Q: What is the target, and where is the site?

A: It is 2-amino-4-hydroxy-6-hydroxymethyldihydropteridine pyrophosphokinase, a folate-pathway enzyme from Gammaproteobacteria. The site spans two helical stretches and the neighbouring loops.

Q: The target sequence is: MTRCYIGLGSNLADPAGQLRSALDAMAEIAHTQLVESSPFYTSAPVGPGEQPDYVNAVAALDTDLSPEALLDALQSIENVHGRERTVRWGARTLDLDVLLFGNQTLETDRLSVPHPRIPERNFVLVPLADVAPDLVMPDGTPLRALLDQCPANRLHRL

The starting minibinder, 63 residues long, is: QTPEEEAEETSRAMYSRDLRRVKDRNQRALEAGLIKPGTELARRAQEYVRFGKQILAERAAAQ

Predicted starting complex, target first:
Amino acid sequence: MTRCYIGLGSNLADPAGQLRSALDAMAEIAHTQLVESSPFYTSAPVGPGEQPDYVNAVAALDTDLSPEALLDALQSIENVHGRERTVRWGARTLDLDVLLFGNQTLETDRLSVPHPRIPERNFVLVPLADVAPDLVMPDGTPLRALLDQCPANRLHRL
Amino acid sequence: QTPEEEAEETSRAMYSRDLRRVKDRNQRALEAGLIKPGTELARRAQEYVRFGKQILAERAAAQ
């Protein structure tokens, strides 16, 4: 099995409940084990007006699926957390991102691994460090160095 | 055709494309064996396939 890390995010329709449901669903992906998940974090929206908080987490999976097959399974999870018969179309309630897939570097039409926004997002880096504190990126960069350099966004552990 | 009618037609086309994409992705994941059978995820994915097929058929019949 290959160790991979998945970013989870939601800012609609009970965001913490969405993340808990997504974690349950990840355990139901074939040829895959949910190994560990981080605490949940909120970030306050920046800018004028009232907006819902975003809730973020990271999951550690072990999988025998290929990166693209894992992406297909994760997209199925997103899709069942999307539109219901009575809910307005166009709203996304759950985002799942493949952050890392073993020590691989991949660039395909559907998938970039490592996820290109990891160094820019403390709401990814902080929960990633919770499940993988000694992680070294495929290019040799320690996760700790990325955390030290990451631009701050308001982030609160739930 | 008024600007309002053109905008509504565009919205309907985008909605149908989104439904087809969701249906197709769930159907492919089920057919490829990417979801453990008998699970809640499998049940929900099957529901979204059925729901997508039903709505797309209704929209095709209305045109």

What is the evidence on how they interact?

A: Every structure and binding verdict here is computed, not measured. Each candidate is built from the current lead, initially this starting design, and compared with it.

Q: Does Leu41→Lys weaken the binder's hold?

A: Yes, the predicted hold is far weaker, with no reliable pose. Leu41, in the binder's third helix, rests against target Ala25, Glu28 and Ile77. Lysine probably puts a charge into a largely nonpolar patch.

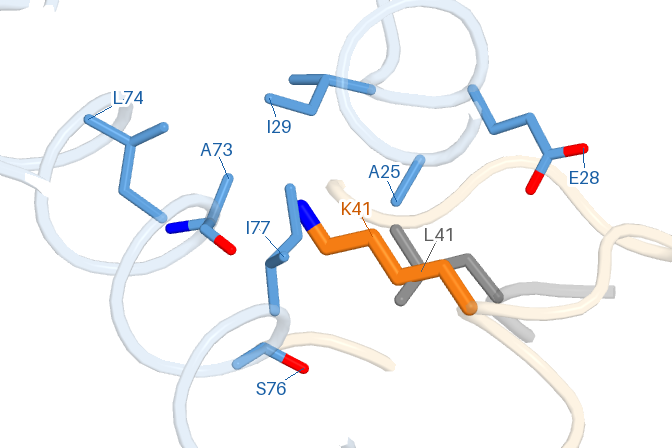
Leu41→Lys overlaid on the earlier pose near target Ala25, Glu28 and Ile77, with the old side chain gray, the new orange and target residues blue. The close-ups each come from a single predicted structure, whose polar contacts are dashed; the text goes by what most predictions agree on, which may be fewer bonds.

Q: Is Arg25→Glu positive, negative or null for affinity?

A: Positive, by prediction. In the binder's second helix, arginine only grazes target Gln75 and Asn79. Glutamate hydrogen-bonds to Asn79, which may explain the gain. This becomes the current lead.

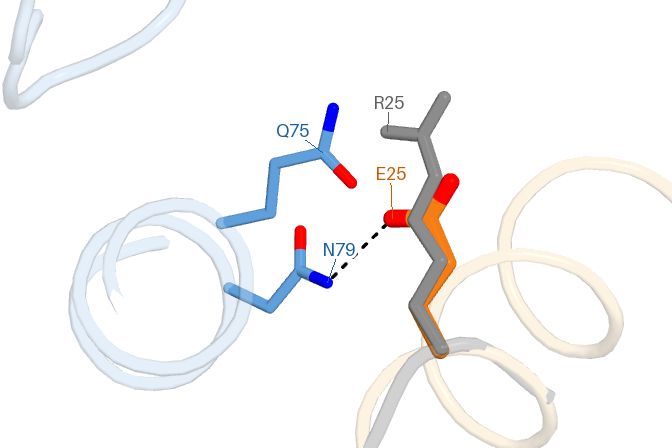
Arg25→Glu beside target Gln75 and Asn79.

Q: Does Asn26→His/Leu34→Arg tighten or loosen the modelled complex?

A: It loosens it greatly, leaving no dependable pose. Second-helix Asn26 hydrogen-bonds to target Ser76, while loop residue Leu34 touches target Ala69 and makes a backbone hydrogen bond with Ala30. Either substitution could be responsible.

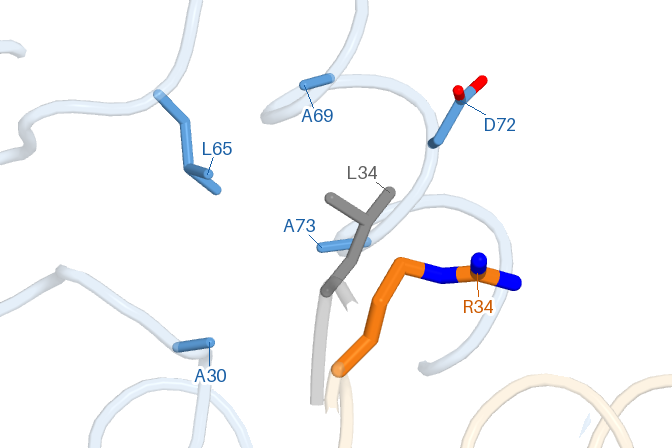
Leu34→Arg near target Ala30, Leu65 and Ala69.

Q: What does Thr39→Ser do to affinity?

A: Predicted affinity hardly moves. Both loop residues lie against target Glu28, so threonine's methyl seems dispensable, although binder Lys36 loses contact with target Ala30.

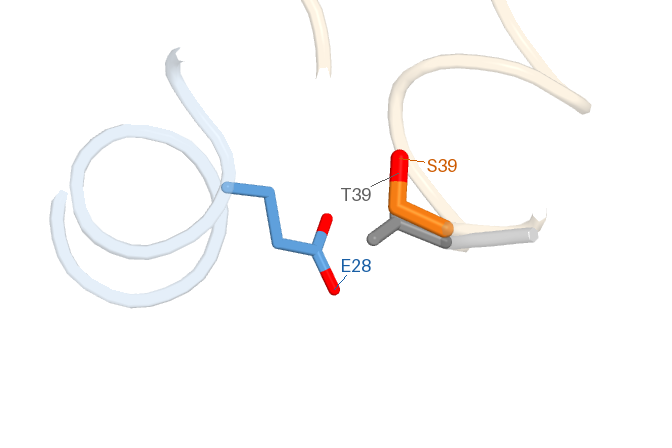
Thr39→Ser beside target Glu28.

Q: How does Leu34→Lys alter recognition of the target?

A: Predicted recognition worsens sharply, and the pose becomes uncertain. Both candidates with a positive charge here fare badly, suggesting that the surface around target Ala69 prefers a nonpolar partner.

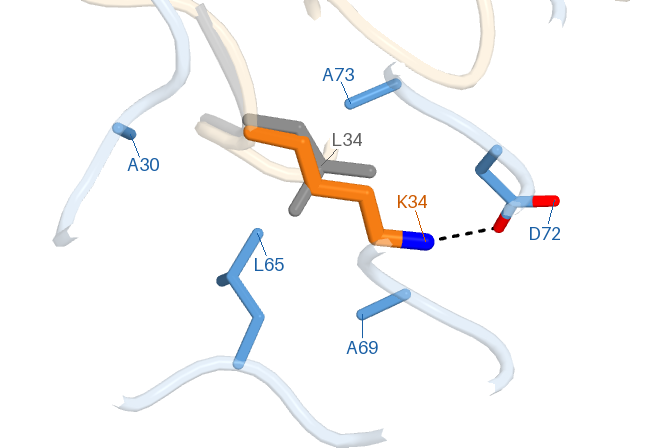
Leu34→Lys near target Ala30, Leu65 and Ala69.

Q: Does Lys36→Ile/Leu41→Phe reduce the hold?

A: No, the expected hold is similar. In the loop, isoleucine loses lysine's hydrogen bond to the target's Ala27 backbone but keeps the contacts with Glu28, Ile29 and Ala30. Phe41 adds target Ser76 and Val80, and binder Leu34 reaches target Leu65. Gains and losses may cancel, and the lead stands.

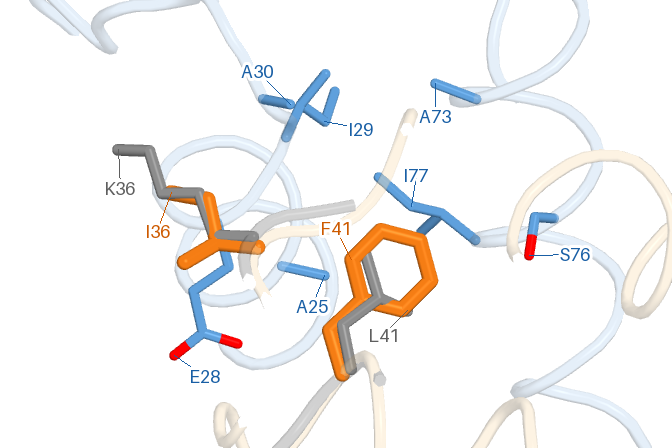
Lys36→Ile/Leu41→Phe among target Ala25, Glu28, Ala30 and Ile77.

Q: How does Tyr15→Trp rate for affinity?

A: Null, most likely, in the prediction. This loop tyrosine leans on target Trp89. Tryptophan only brushes it, while binder Val22 picks up a Trp89 contact, perhaps compensating.

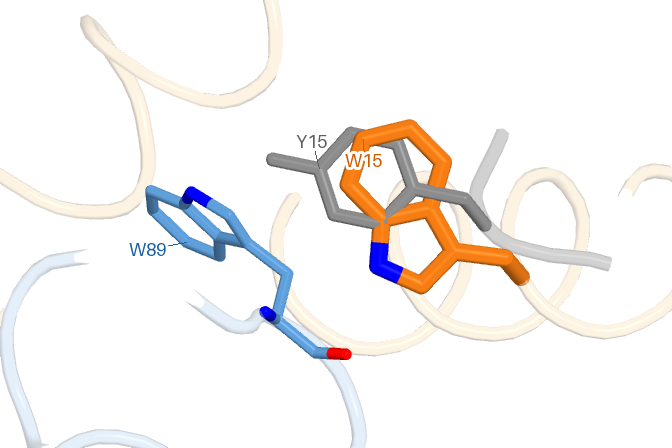
Tyr15→Trp beside target Trp89.

Q: Is the modelled complex tighter or looser with Met14→Leu/Tyr15→Asn?

A: Tighter. Neither residue at loop position 14 touches the target consistently, and Asn15 gives up the Trp89 contact. The pose shifts, but the contacts do not explain the gain, and neither substitution can be credited alone. Both join Glu25 in the current lead.

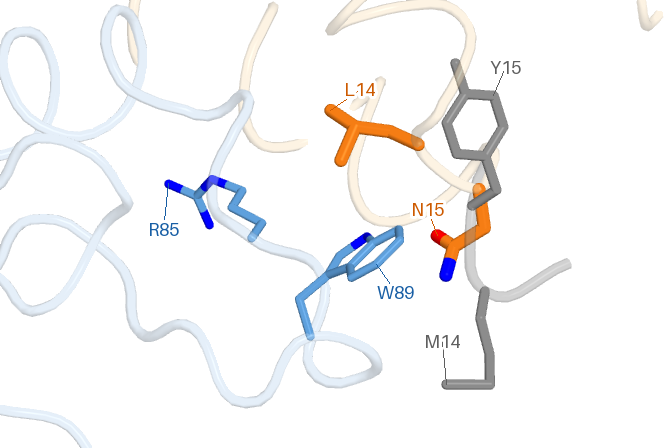
Met14→Leu/Tyr15→Asn with target Arg85 and Trp89.

Q: What happens to affinity with Ala29→Arg/Ile35→Ala?

A: Predicted affinity drops steeply, and no trustworthy pose emerges. The binder's second-helix Ala29 skims target Asp72 and Ser76, and its loop Ile35 skims Glu28, Ala30 and Ser76. Arginine may crowd the interface, or alanine may leave the loop unsupported.

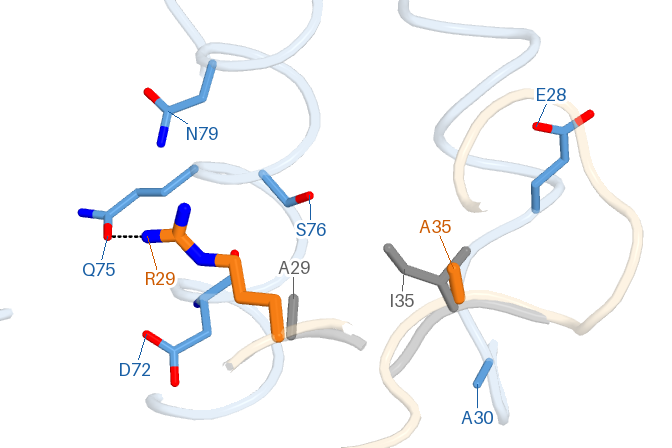
Ala29→Arg/Ile35→Ala near target Glu28, Ala30, Asp72 and Ser76.

Q: How does recognition change with Leu14→Phe/Glu25→Gln?

A: It is predicted to worsen. Glutamine keeps the hydrogen bond to target Asn79, Phe14 makes no lasting contact, and the pose moves. The lost charge or the bulkier loop residue could matter, but the contacts do not settle it.

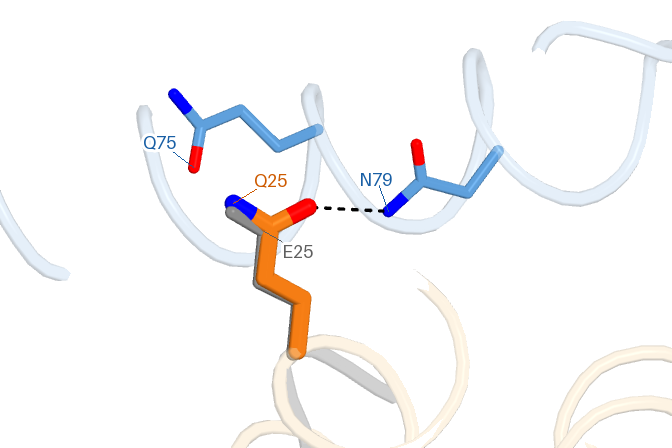
Glu25→Gln beside target Gln75 and Asn79.

Q: Is the hold weaker with Glu25→Thr/Asn26→Tyr?

A: Yes, much weaker in the model. Thr25 trades the hydrogen bond to target Asn79 for contact with Gln75 and Ser76. Tyr26 replaces asparagine's Ser76 bond with packing and hydrogen bonds along the backbone of Ser76, Asn79 and Val80. Meanwhile, binder Tyr48 loses its bond to the Val80 backbone, so the new ring may compete with an existing anchor.

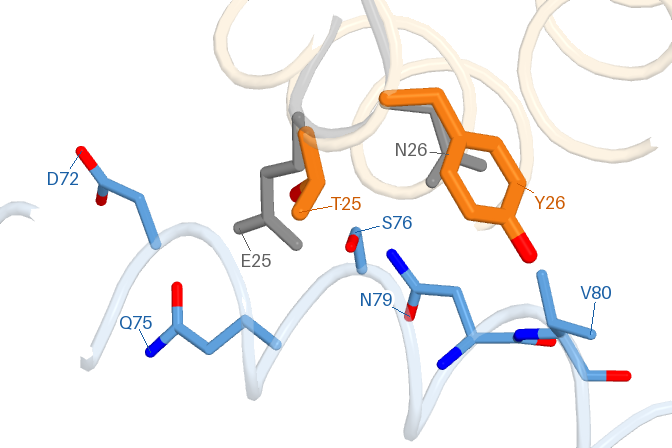
Glu25→Thr/Asn26→Tyr along target Gln75, Ser76, Asn79 and Val80.

Q: Is Glu6→Asp positive, negative or null?

A: Null for predicted affinity. This first-helix position keeps its charge and has no persistent target contact with either residue.

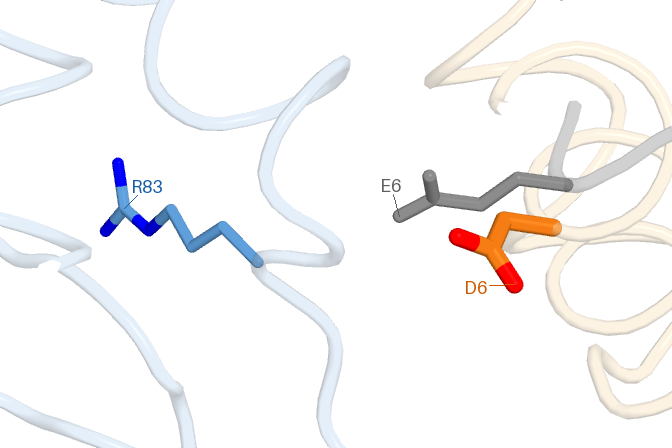
Glu6→Asp with target Arg83.

Q: Does Ala45→Met tighten or loosen the computed complex?

A: Neither, appreciably. From the third helix, alanine hardly reaches target Ser76 and Val80, while methionine sits against both. There seems to be room, but filling it brings no clear benefit, so alanine stays.

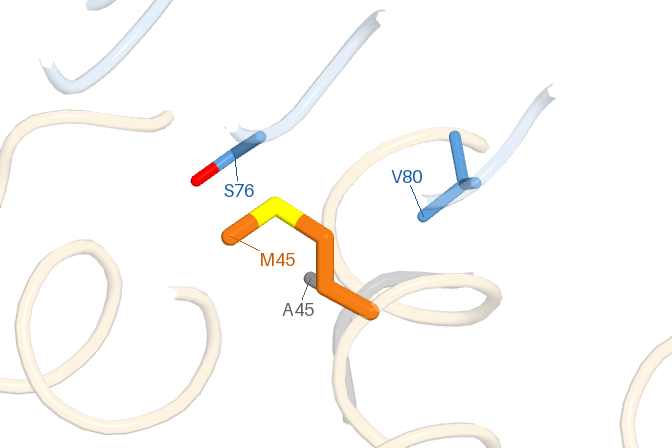
Ala45→Met beside target Ser76 and Val80.

Q: What does Leu41→Ile do to affinity?

A: It lowers predicted affinity. Isoleucine keeps target Ala25 and Ile77 and adds Val80, but loses both the packing and the backbone hydrogen bond with Glu28. Binder Leu34 gains target Asp72. Leucine and phenylalanine both retain Glu28, so branching next to the backbone probably fits poorly.

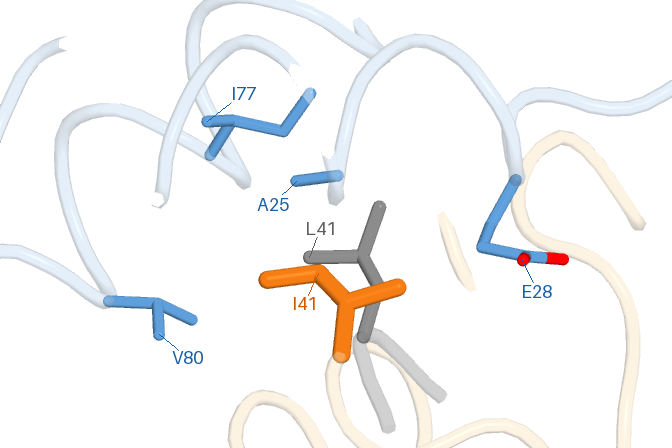
Leu41→Ile among target Ala25, Glu28, Ile77 and Val80.

Q: How does Thr10→Ile/Arg44→Glu affect recognition?

A: Modelled recognition is far poorer, without a convincing pose. First-helix Thr10 touches target Gly82. Third-helix Arg44 lies against target Val80 and hydrogen-bonds to its backbone. Glutamate cannot donate that bond, a plausible cause, though Ile10 may contribute.

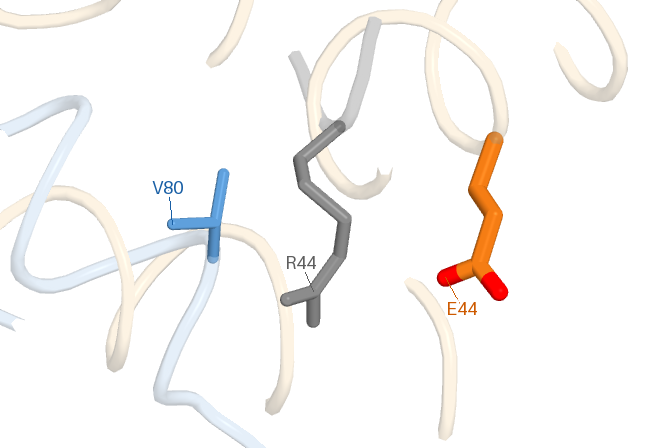
Arg44→Glu overlaid on the earlier pose beside target Val80.

Q: Does Pro3→Glu/Ala42→Thr reduce the hold?

A: Yes, the predicted hold falls drastically, and the binder cannot be placed reliably. Neither Pro3, in the first helix, nor Ala42, in the third, regularly touches the target. Contacts offer no explanation; the binder's own fold may be disturbed.

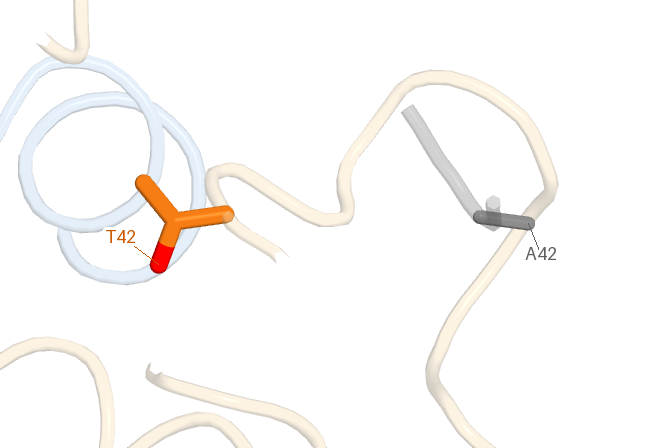
Ala42→Thr overlaid on the earlier pose, with no target residue close enough to draw.

Q: How does Val22→Trp/Glu25→Ile rate for affinity?

A: Negative, as predicted. In the second helix, Trp22 keeps valine's packing against target Asn79, adds a hydrogen bond to it and reaches Gly82. Ile25 loses glutamate's Asn79 bond and rests on Gln75. Every candidate replacing Glu25 does worse, suggesting it matters, though each carries another substitution.

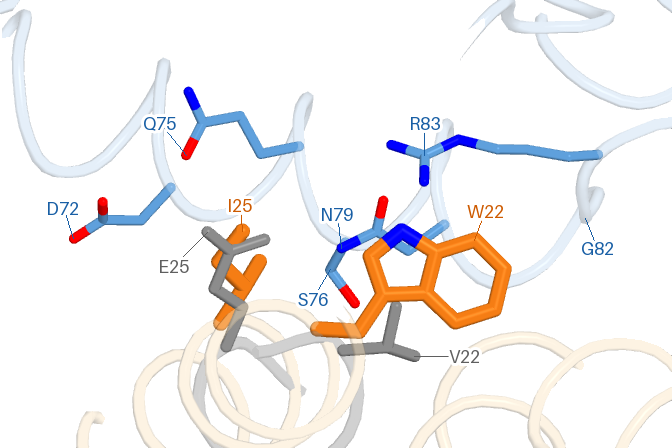
Val22→Trp/Glu25→Ile near target Gln75, Asn79 and Gly82.

Q: Which design is best overall?

A: The one carrying Met14→Leu/Tyr15→Asn/Arg25→Glu. It is predicted to bind far better than the start, with a confidently modelled interface, although binder Arg21 sits near the like-charged target Arg85.

Its sequence is: QTPEEEAEETSRALNSRDLRRVKDENQRALEAGLIKPGTELARRAQEYVRFGKQILAERAAAQ

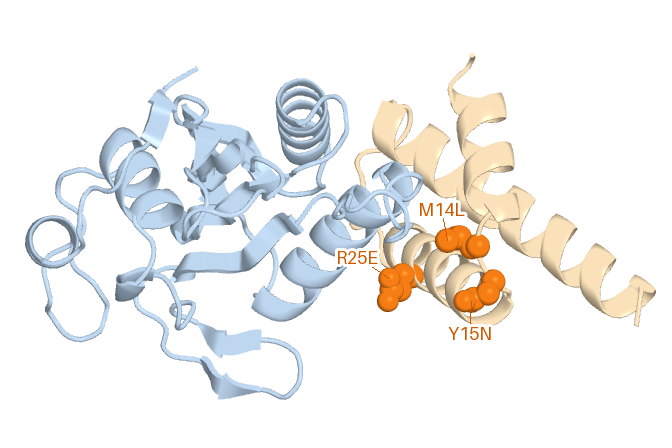
The final complex, target pale blue and binder pale orange, with the side chains of Met14→Leu/Tyr15→Asn/Arg25→Glu as orange spheres.

Q: What does this target want from a binder?

A: The predictions favor nonpolar side chains, leucine in particular, at binder position 41, against target Ala25, Glu28 and Ile77, and at 34, against Ala69. The binder's loop also makes backbone bonds to target Glu28 and Ala30.

Along the target's helix, they favor hydrogen-bonding side chains: binder Glu25 to Asn79, Asn26 to Ser76, and Arg44 and Tyr48 to the Val80 backbone. Binder positions 6, 39 and 45 tolerate the substitutions tried, and an aromatic residue at 15 appears unnecessary.

They disfavor positive charge at 34 or 41 and isoleucine at 41. Less certainly, since these come from paired substitutions, they disfavor rings at 26, arginine at 29, an acid at 44 and giving up Glu25.